# Mutating an antibody Fv against a Cro/C1-type helix-turn-helix protein

A helical asparagine stands out at this site, with three side chains of the starting antibody's light chain gathered around it. It belongs to the target, a Cro/C1-type HTH DNA-binding domain-containing protein from Bacillales.

Target sequence: MKYELGRCLLNERLMESGKSAEWLAKDLLIKPERIYDFIENKRVMPLKIAISIADSIGCDVGALYELIPNEYELKGE

Starting Fv: VH: QVQLVQSGAEVKKPGASVKVSCKASGYTFIMLAIHWVRQAPGQGLEWMGYINPHNGATKYNEKFKGKATMTSDTSASTAYMELSSLRSDDTAVYYCARGQRKAYYFKYWGQGTTVTVSS VL: DIVMTQSPSTLSASVGDRVTITCKASQSVYSLLAWYQQKPGKAPKLLISDASKLHSGVPSRFSGSGSGTEFTLTISSLQPDDFATYFCQQEVEAPLTFGQGTKLEIK

Folding the sequences together gives this model.
């Protein structure tokens, strides 16, 4: 793997777009607790959900997570 | 065993600068950010920012932009914070703390570096 | 910036007492809140993260609860080693912010 996922950046993307976690849950027709779980790093977003979130708030899907280089990639210098 | 060891206490005059070091051991240095937190005498804790040693990227608390400059030397597993144009209200203990991969809490801290600015 | 407000600022208590410290956030921080203990001349020591997760080496008399904007740290039976200053910290977003601290003193 080239990267590992770091912190979920959903809260930052919501604040930048002027939207709330509760608004996003309503827009996606899912329970707010699912959004909280992503923000709190309790669950990693499934790809379908991540794409839907990015579309709803107007950001790139890759901007929903901090990307950390995999240790194996760094050893390959 | 993760350890952060900071440089020793500094006494400076107003207008000078100081560079505090934080040498990390016990983990892969470039994998995790180093954060800086200050504590003025008798005061609470203030987050100043972080540096990612992997790529040198920084994030500063807006309050300290222009005051603090954070750098790192990956070959020495050491992070640095330089404070410029020192004033008496920069007198504080400065801590480094290791970041986490998926969270913003701090399990590992340096012992602190006291910077005293007096005329 | 998310403002973290602790109460009380100072708390006097005796060994064996049950004590509670509160922390309020100016906006929701979900369950992303840490608690630290700090003794004079020492770096802060992490007690709890994610509102309620007790870290290894922290005595079980410490517990945390809360979500959203209101959080508590509870010490069920105060021991002599627990007299210190306690800080909460929101884990949500930069700039990371701490409460102003609660000094726990011997009565």
């Amino acid at each position: 793997m080239k990267y590992e996922l770091g912190r979920c950046l959903l809260n930052e993307r919501l604040m930048e777009s002027g939207k709330s976690a509760e608004w996003l849950a309503k827009d996606l027709l899912i329970k707010p607790e699912r959004i909280y779980d992503f923000i709190e790093n309790k669950r990693v977003m499934p790809l379908k959900i991540a794409i839907s979130i990015a579309d709803s708030i107007g950001c790139d899907v890759g901007a929903l997570y901090e990307l950390i280089p995999n240790e194996y990639e760094l050893k390959g210098e | 065993q993760v350890q952060l060891v900071q440089s020793g206490a500094e006494v400076k005059k107003p207008g000078a600068s100081v560079k505090v070091s934080c040498k990390a051991s016990g983990y892969t240095f470039i994998m995790l950010a180093i954060h800086w937190v200050r504590q003025a005498p008798g005061q609470g804790l203030e987050w100043m920012g972080y540096i990612n040693p992997h790529n040198g990227a920084t994030k500063y608390n807006e309050k300290f932009k222009g005051k603090a400059t954070m750098t790192s030397d990956t070959s020495a597993s050491t992070a640095y914070m330089e404070l410029s144009s020192l004033r008496s209200d920069d007198t504080a203990v400065y801590y480094c703390a290791r970041g986490q991969r998926k969270a913003y809490y701090f399990k590992y801290w340096g012992q602190g570096t006291t910077v005293t600015v007096s005329s | 910036d998310i403002v973290m407000t602790q109460s009380p600022s100072t708390l006097s208590a005796s060994v064996g007492d049950r004590v509670t410290i509160t922390c309020k956030a100016s906006q929701s921080v979900y369950s992303l809140l840490a608690w630290y203990q700090q003794k004079p001349g020492k770096a802060p020591k992490l007690l709890i993260s994610d509102a309620s997760k007790l870290h290894s080496g922290v005595p079980s008399r410490f517990s945390g609860s809360g979500s959203g904007t209101e959080f508590t740290l509870t010490i069920s039976s105060l021991q002599p080693d627990d007299f210190a200053t306690y800080f909460c910290q929101q884990e949500v977003e930069a700039p990371l912010t701490f409460g102003q601290g609660t000094k726990l003193e011997i009565k």

Antibody residues are marked heavy or light and numbered sequentially along each chain; all others are the target's. Initially, the light chain covers Asn11 and a helical patch of Tyr36, Ile39 and Glu40, while the heavy chain meets Leu74 and the strands carrying Glu4, Arg7, Ile68 and Pro69. All structures here are computed, and every outcome reflects a predicted interface, with no affinity measured. Each trial is compared with the parent sequence, the best design up to that point.

## 1. Light Tyr30Asp

Light Tyr30Asp scores below the parent sequence. This CDR-L1 tyrosine hydrogen-bonds to Asn11 and lies against Asn11, Tyr36, Ile39 and Glu40. With aspartate, the model cannot place the antibody reliably. A short acid probably covers little of that patch and may repel Glu40.

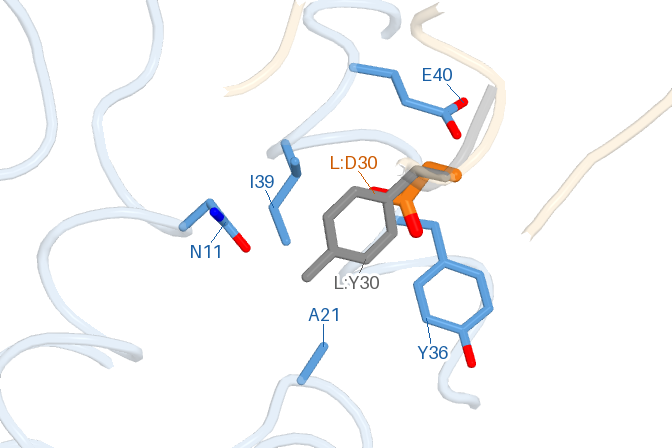
Light Tyr30Asp is overlaid on the parent pose, with the old side chain gray, the new one orange, and target residues including Asn11, Tyr36 and Glu40 blue. Dashes in these pictures mark polar contacts in a single prediction; the discussion ignores those that don't recur across predictions.

## 2. Heavy Lys102Glu

With heavy Lys102Glu, the antibody is less likely to bind, by the model. The CDR-H3 lysine rests on Gly6, whereas the glutamate variant has no dependable pose. Charge reversal may be unwelcome on a site so rich in glutamates, although the lysine has no salt bridge to lose.

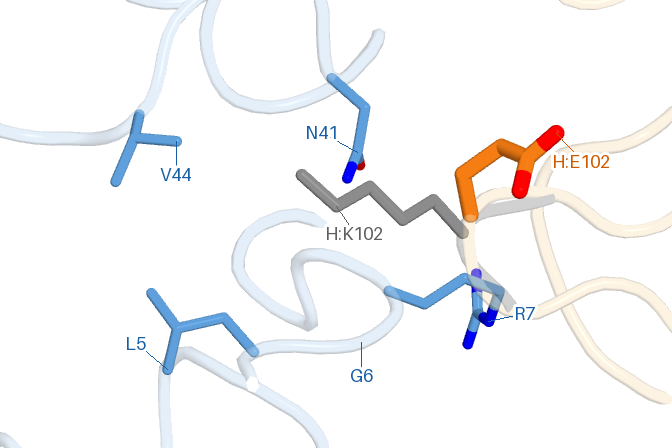
Heavy Lys102Glu is superposed on the parent pose near Gly6, Arg7 and Asn41.

## 3. Light Leu32Asn, Val92Tyr and Glu93Asn

Together, light Leu32Asn, Val92Tyr and Glu93Asn score below the parent sequence. Beforehand, light Leu32 leans on Glu40, light Val92 sits against Asn11, and light Glu93 hydrogen-bonds to Asn11. Afterwards the docking is too uncertain to read, and this trial cannot apportion the blame.

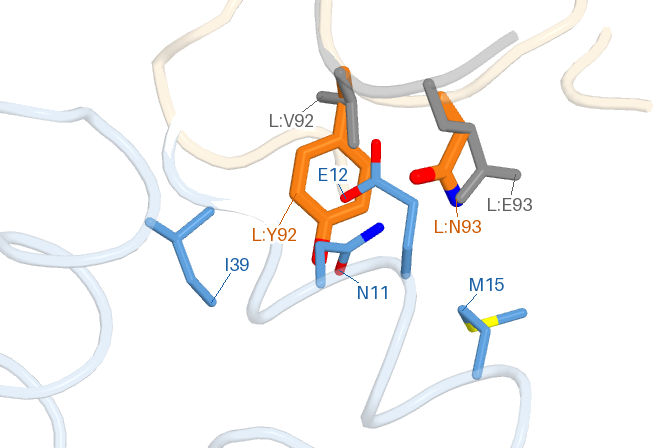
Light Val92Tyr and Glu93Asn are laid onto the parent pose beside Asn11, Glu12, Met15 and Ile39.

## 4. Light Glu93Asn

Light Glu93Asn alone scores above the parent sequence and is carried forward. The asparagine keeps the hydrogen bond to Asn11, adds one to the Glu12 backbone, and settles against Glu12 and Met15. The backbone of light Ala94 also gains a bond to Glu12. A neutral amide presumably approaches this acidic stretch of helix more easily than a carboxylate. The loss in trial 3 therefore seems to involve one or both of the other mutations.

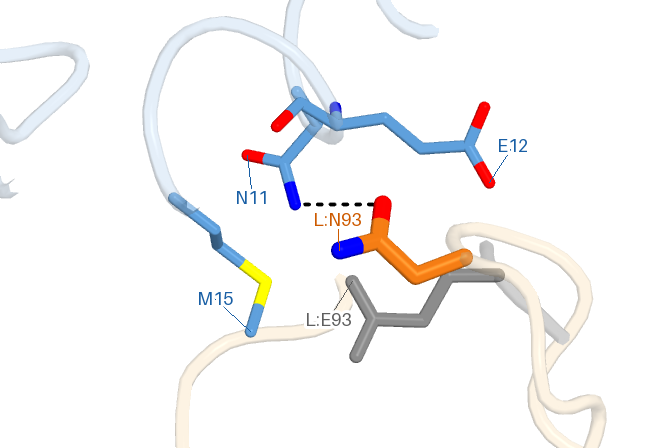
Light Glu93Asn is shown with Asn11, Glu12 and Met15.

## 5. Heavy Met31Arg

Heavy Met31Arg scores about level with the parent sequence, which stays in place. The CDR-H1 methionine contacts Pro69, Glu71 and Leu74. Arginine trades Pro69 for Ile68 and forms a salt bridge with Glu4, while heavy Arg101 gains a hydrogen bond to the Leu5 backbone. Since heavy Arg101 already pairs with Glu4, a second positive partner may add little.

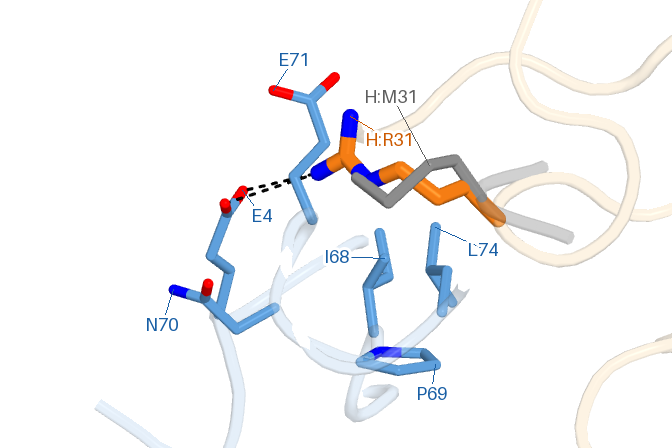
Heavy Met31Arg appears among Glu4, Ile68, Pro69, Glu71 and Leu74.

## 6. Light Ser31Lys

Light Ser31Lys leaves the prediction essentially unchanged and is not adopted. Both residues hydrogen-bond to Glu40 through their backbone. Serine's additional hydrogen bond gives way to lysine's packing against the same glutamate, apparently an even exchange.

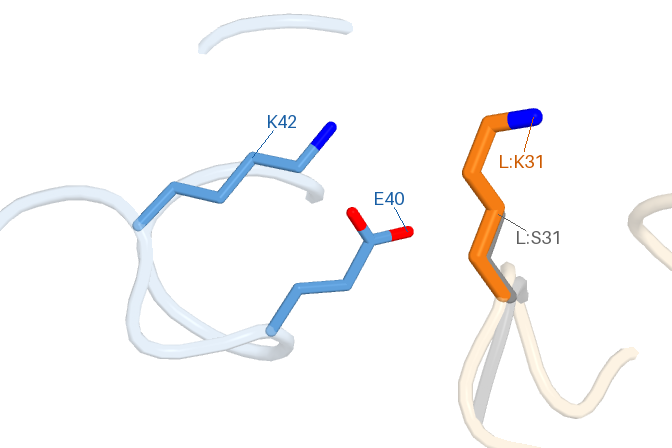
Light Ser31Lys is drawn beside Glu40 and Lys42.

## 7. Light Val92Trp

Light Val92Trp scores far below the parent sequence. The valine fits against Asn11, and its backbone hydrogen-bonds to Arg7. With tryptophan, no convincing complex emerges. The likely explanation is too little room for a large ring, which would also fit the tyrosine at this position in trial 3.

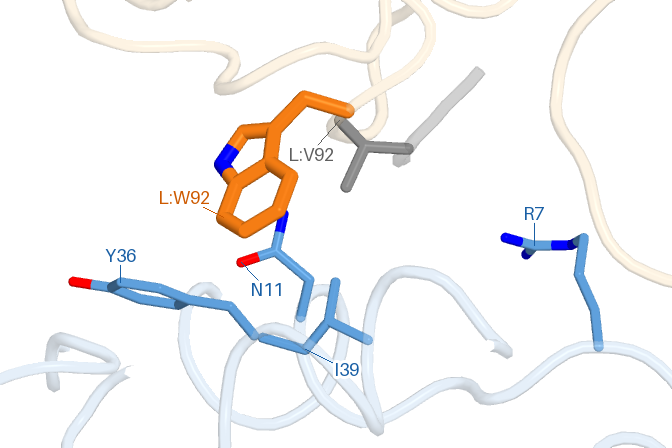
Light Val92Trp is shown with Arg7, Asn11, Tyr36 and Ile39.

## 8. Heavy Arg101Pro

By the model, heavy Arg101Pro is about as likely to bind as the parent sequence, which is retained. Arginine provides a salt bridge to Glu4, a main-chain hydrogen bond with Arg7 and packing against Ile68; proline only grazes Gly6, Arg7 and Ile68. Heavy Met31 also loses Pro69, light Tyr30 loses a contact with Ala21, and light Ala94 loses its bond to Glu12. The contacts do not explain why this costs so little.

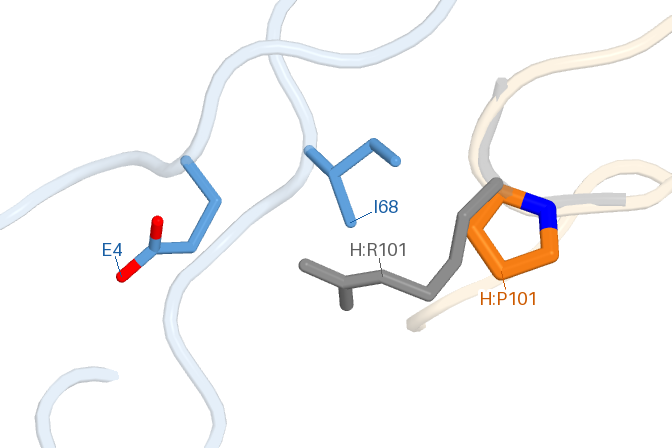
Heavy Arg101Pro is seen next to Glu4 and Ile68.

## 9. Heavy Met31Tyr

Heavy Met31Tyr roughly ties with the parent sequence and is set aside. The ring keeps methionine's contacts with Glu71 and Leu74 but gives up Pro69. This position seems to accept quite different shapes.

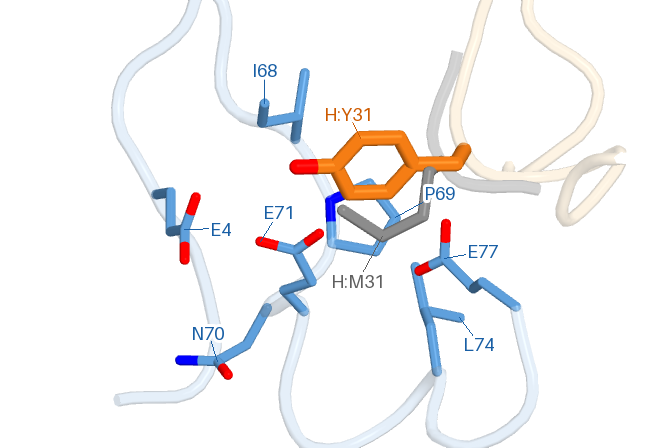
Heavy Met31Tyr is drawn with nearby residues including Pro69, Glu71 and Leu74.

## 10. Heavy Met31Arg and Arg101Pro, light Ser31Lys

Combining heavy Met31Arg, heavy Arg101Pro and light Ser31Lys makes binding more likely, by the model, and all three enter the parent sequence. Where methionine offered only packing, heavy Arg31 forms salt bridges with Glu4 and Glu71, hydrogen-bonds to the Pro69 backbone, and lies along Ile68, Glu71 and Leu74. Heavy Pro101 gives up Glu4 and Ile68 but preserves the main-chain bond with Arg7. Light Lys31 holds Glu40 as in trial 6, though close to the like charge of Lys42, and heavy Tyr104 gains a hydrogen bond to Glu12.

Each mutation is neutral alone, so the gain belongs to the combination. One reading is that removing heavy Arg101 leaves Glu4 free for heavy Arg31.

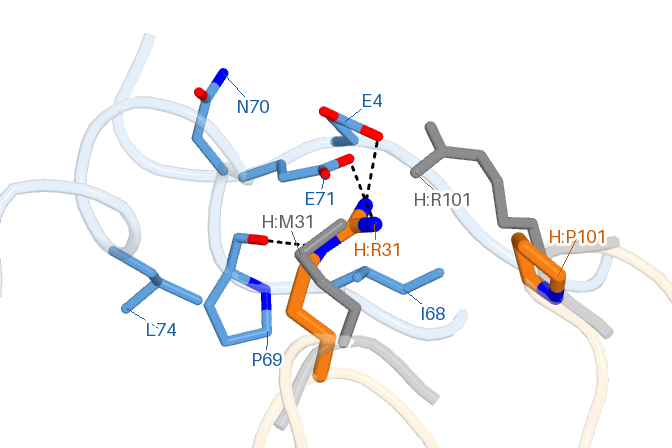
Heavy Met31Arg and Arg101Pro appear with Glu4, Ile68, Pro69, Glu71 and Leu74.

## 11. Light Ala94Thr

Light Ala94Thr scores much like the new parent sequence, so alanine stays. Threonine hydrogen-bonds to Glu12, which alanine only brushes, but heavy Tyr104 loses its own bond to that residue. Glu12 appears simply to change partners.

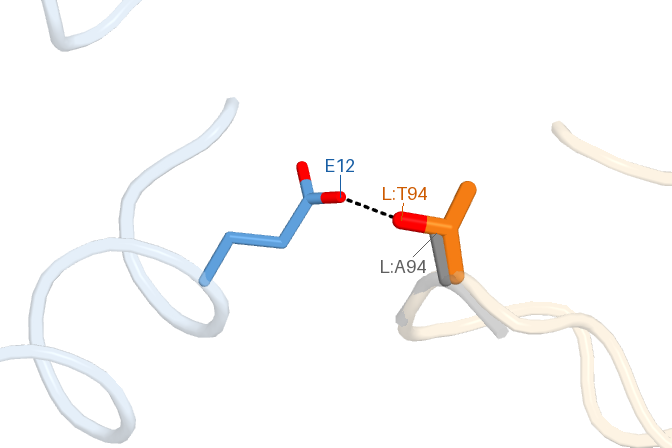
Light Ala94Thr is shown beside Glu12.

## 12. Heavy Ala103Gly

Heavy Ala103Gly makes no appreciable difference and is not kept. Either residue has only a glancing contact with Arg7. Hydrogen bonds from the heavy Lys102 backbone to Asn41 and from heavy Tyr104 to Glu12 disappear, suggesting that neither is essential.

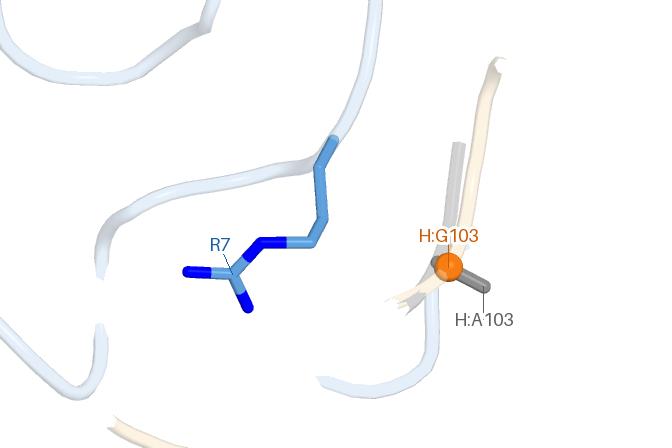
Heavy Ala103Gly is drawn near Arg7.

## 13. Heavy Arg31Leu and Ala103Lys, light Asn93Tyr

The variant with heavy Arg31Leu, heavy Ala103Lys and light Asn93Tyr scores below the parent sequence. Heavy Leu31 loses the salt bridges and retains only Leu74. Light Tyr93 still covers Glu12 and Met15 but lacks the hydrogen bond to Asn11, and heavy Tyr104 loses its bonds to Arg7 and Glu12. In return, heavy Lys103 bonds to the Glu40 backbone, where alanine only skimmed Arg7, and the light Val92 backbone bonds to Arg7. The polar losses plausibly outweigh these gains, but no single cause is isolated.

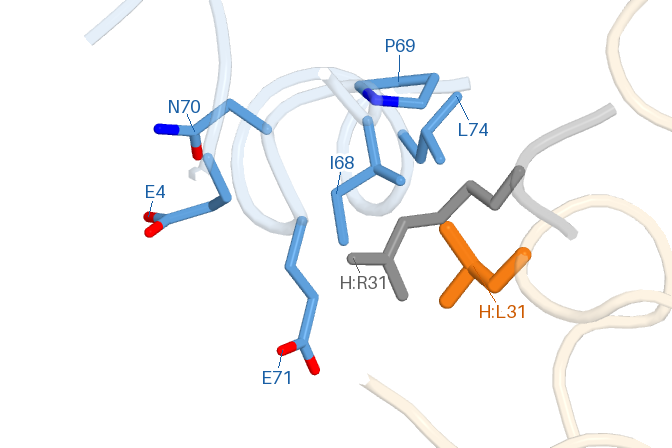
Heavy Arg31Leu is seen among Glu4, Ile68, Glu71 and Leu74.

## 14. Heavy Thr28Asn and Arg31Ile, light Lys31Ser

Heavy Thr28Asn, heavy Arg31Ile and light Lys31Ser together score on a par with the parent sequence and are not carried forward. Heavy Asn28 leaves threonine's place on Leu74 and scarcely reaches Glu71. Heavy Ile31 replaces arginine's network with faint contacts to Ile68, Pro69 and Leu74. Light Ser31 recovers its side-chain bond to Glu40, while heavy Tyr104 loses Glu12. The tie is hard to explain from these contacts, and it cautions against blaming trial 13 on the lost arginine alone.

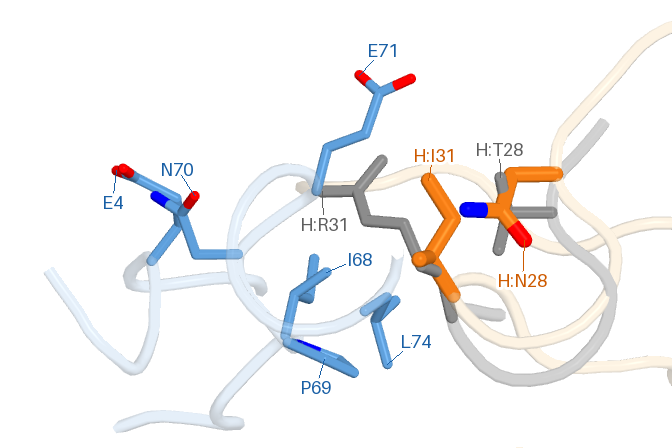
Heavy Arg31Ile and Thr28Asn are shown with Glu4, Ile68, Pro69, Glu71 and Leu74.

## 15. Light Lys31Ser

On its own, light Lys31Ser is neutral, and the parent sequence keeps lysine. Serine swaps packing against Glu40 for a hydrogen bond, retains the backbone bond and removes the positive charge near Lys42. Light Asn93 also regains its bond to the Glu12 backbone. The lysine thus looks dispensable to the gain in trial 10.

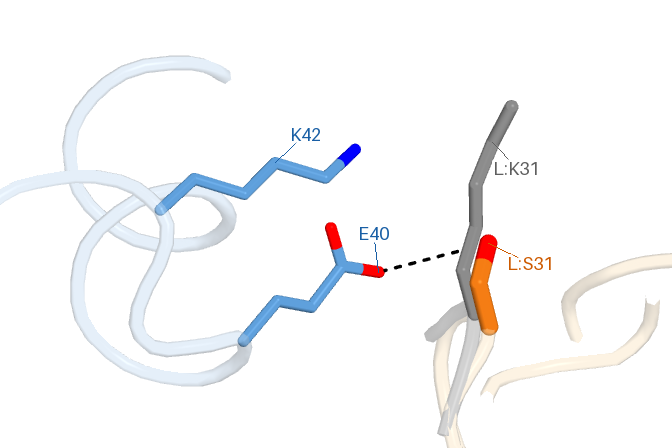
Light Lys31Ser appears beside Glu40 and Lys42.

## 16. Light Glu91Tyr

Light Glu91Tyr scores above the parent sequence and is adopted. The glutamate has no consistent contact with the target, and tyrosine hardly reaches Arg7, so the effect looks indirect. Heavy Tyr50 and heavy Tyr104 now hydrogen-bond to Glu66, and heavy Lys102 rests against Asn41. Meanwhile heavy Tyr104 gives up its bonds to Arg7 and Glu12, and light Tyr30 leaves Ala21. The ring may reposition the neighbouring CDR-H3, or removing a negative charge may suit this acidic site.

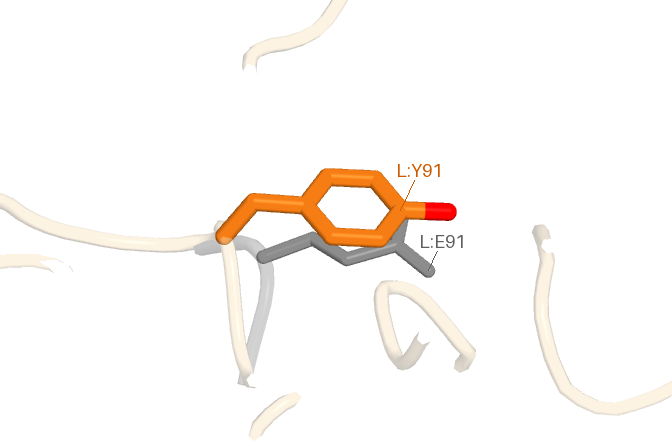
Light Glu91Tyr is shown with no target residue close enough to draw.

## 17. Heavy Ile30Asn and His54Trp, light Lys31Gln

With heavy Ile30Asn, heavy His54Trp and light Lys31Gln, the model finds binding less likely. Heavy Asn30 loses isoleucine's hold on Leu74, while heavy Trp54 extends histidine's Pro69 contact to Glu66 and Ile68. Light Gln31 keeps the Glu40 contacts and adds a hydrogen bond to Lys42. Elsewhere, Glu66 switches from heavy Tyr50 to heavy Asn52, and light Asn93 slips off Met15. Lost nonpolar packing could account for the decline, though the three mutations cannot be separated.

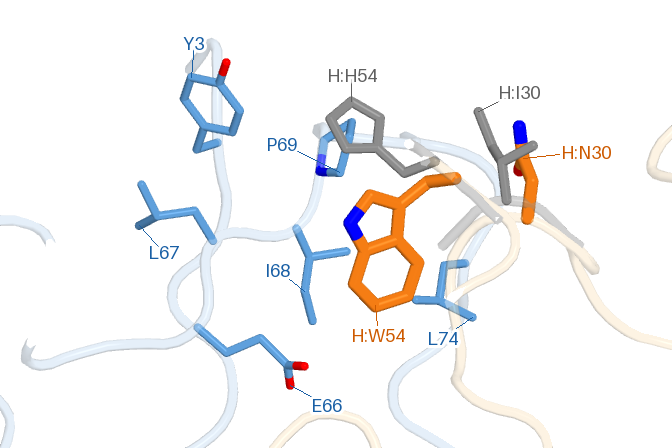
Heavy His54Trp and Ile30Asn are drawn with Glu66, Ile68, Pro69 and Leu74.

## 18. Light Tyr30Arg

Light Tyr30Arg scores below the parent sequence. Arginine still lies against Tyr36 and Glu40 and adds a salt bridge to the latter, but it loses tyrosine's contacts with Asn11 and Ile39. Light Lys31 also releases Glu40 and light Leu32 releases Ile39, while heavy Asn52 gains a bond to Glu66. Since both aspartate and arginine fall short, the patch seems to prefer a neutral ring that can pack and hydrogen-bond at once.

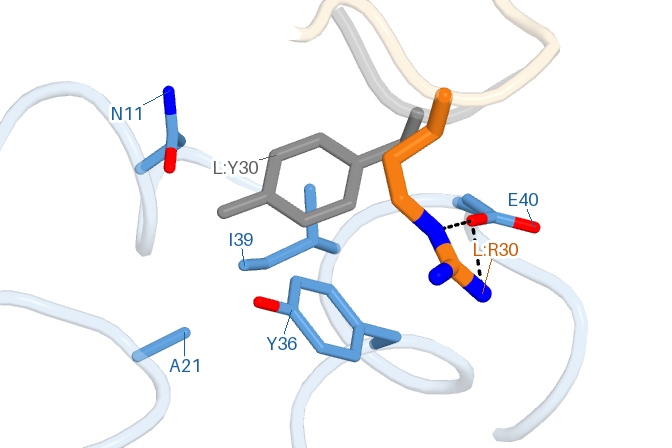
Light Tyr30Arg is seen among Asn11, Ala21, Tyr36, Ile39 and Glu40.

## The final design and what the target favors

The best design is that of trial 16, which scores far above the start. It carries heavy Met31Arg and Arg101Pro with light Ser31Lys, Glu91Tyr and Glu93Asn, and its interface is confidently predicted.

Final Fv: VH: QVQLVQSGAEVKKPGASVKVSCKASGYTFIRLAIHWVRQAPGQGLEWMGYINPHNGATKYNEKFKGKATMTSDTSASTAYMELSSLRSDDTAVYYCARGQPKAYYFKYWGQGTTVTVSS VL: DIVMTQSPSTLSASVGDRVTITCKASQSVYKLLAWYQQKPGKAPKLLISDASKLHSGVPSRFSGSGSGTEFTLTISSLQPDDFATYFCQQYVNAPLTFGQGTKLEIK

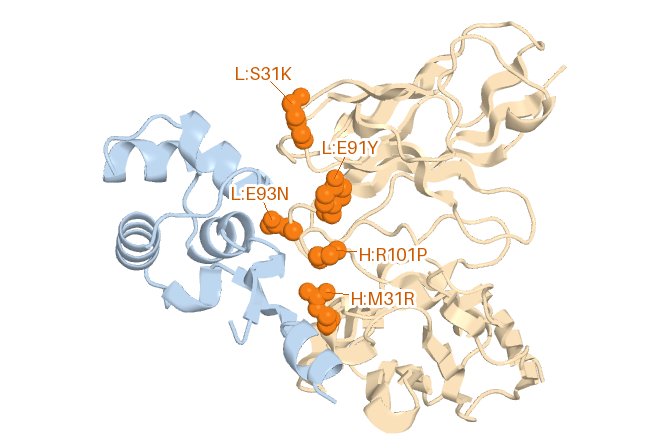
The whole final complex has the target in pale blue, the antibody in pale orange, and side chains that differ from the start as orange spheres.

The predictions are most selective around Asn11. They favor tyrosine at light 30, spanning Asn11 and the Tyr36 to Glu40 patch, a compact valine at light 92, and a neutral asparagine at light 93 that bonds to Asn11 and reaches Glu12 and Met15. Light 31 holds Glu40 through its backbone and accepts serine or lysine. At light 91, tyrosine is preferred to glutamate despite little direct contact.

On the heavy side, the favored design pairs Arg31, bridging Glu4 and Glu71, with Pro101, although neither helps alone and one variant ties without the arginine. Heavy Tyr50 and Tyr104 bond to Glu66, heavy Lys102 meets Asn41, and heavy Ile30 and His54 cover Leu74 and Pro69.

The predictions argue against a charge at light 30, a bulky ring at light 92, and glutamate at light 91, light 93 or heavy 102. Yet adding positive charge is not enough on this acidic surface: a new salt bridge or hydrogen bond has to be weighed against the packing and neighbouring contacts it displaces.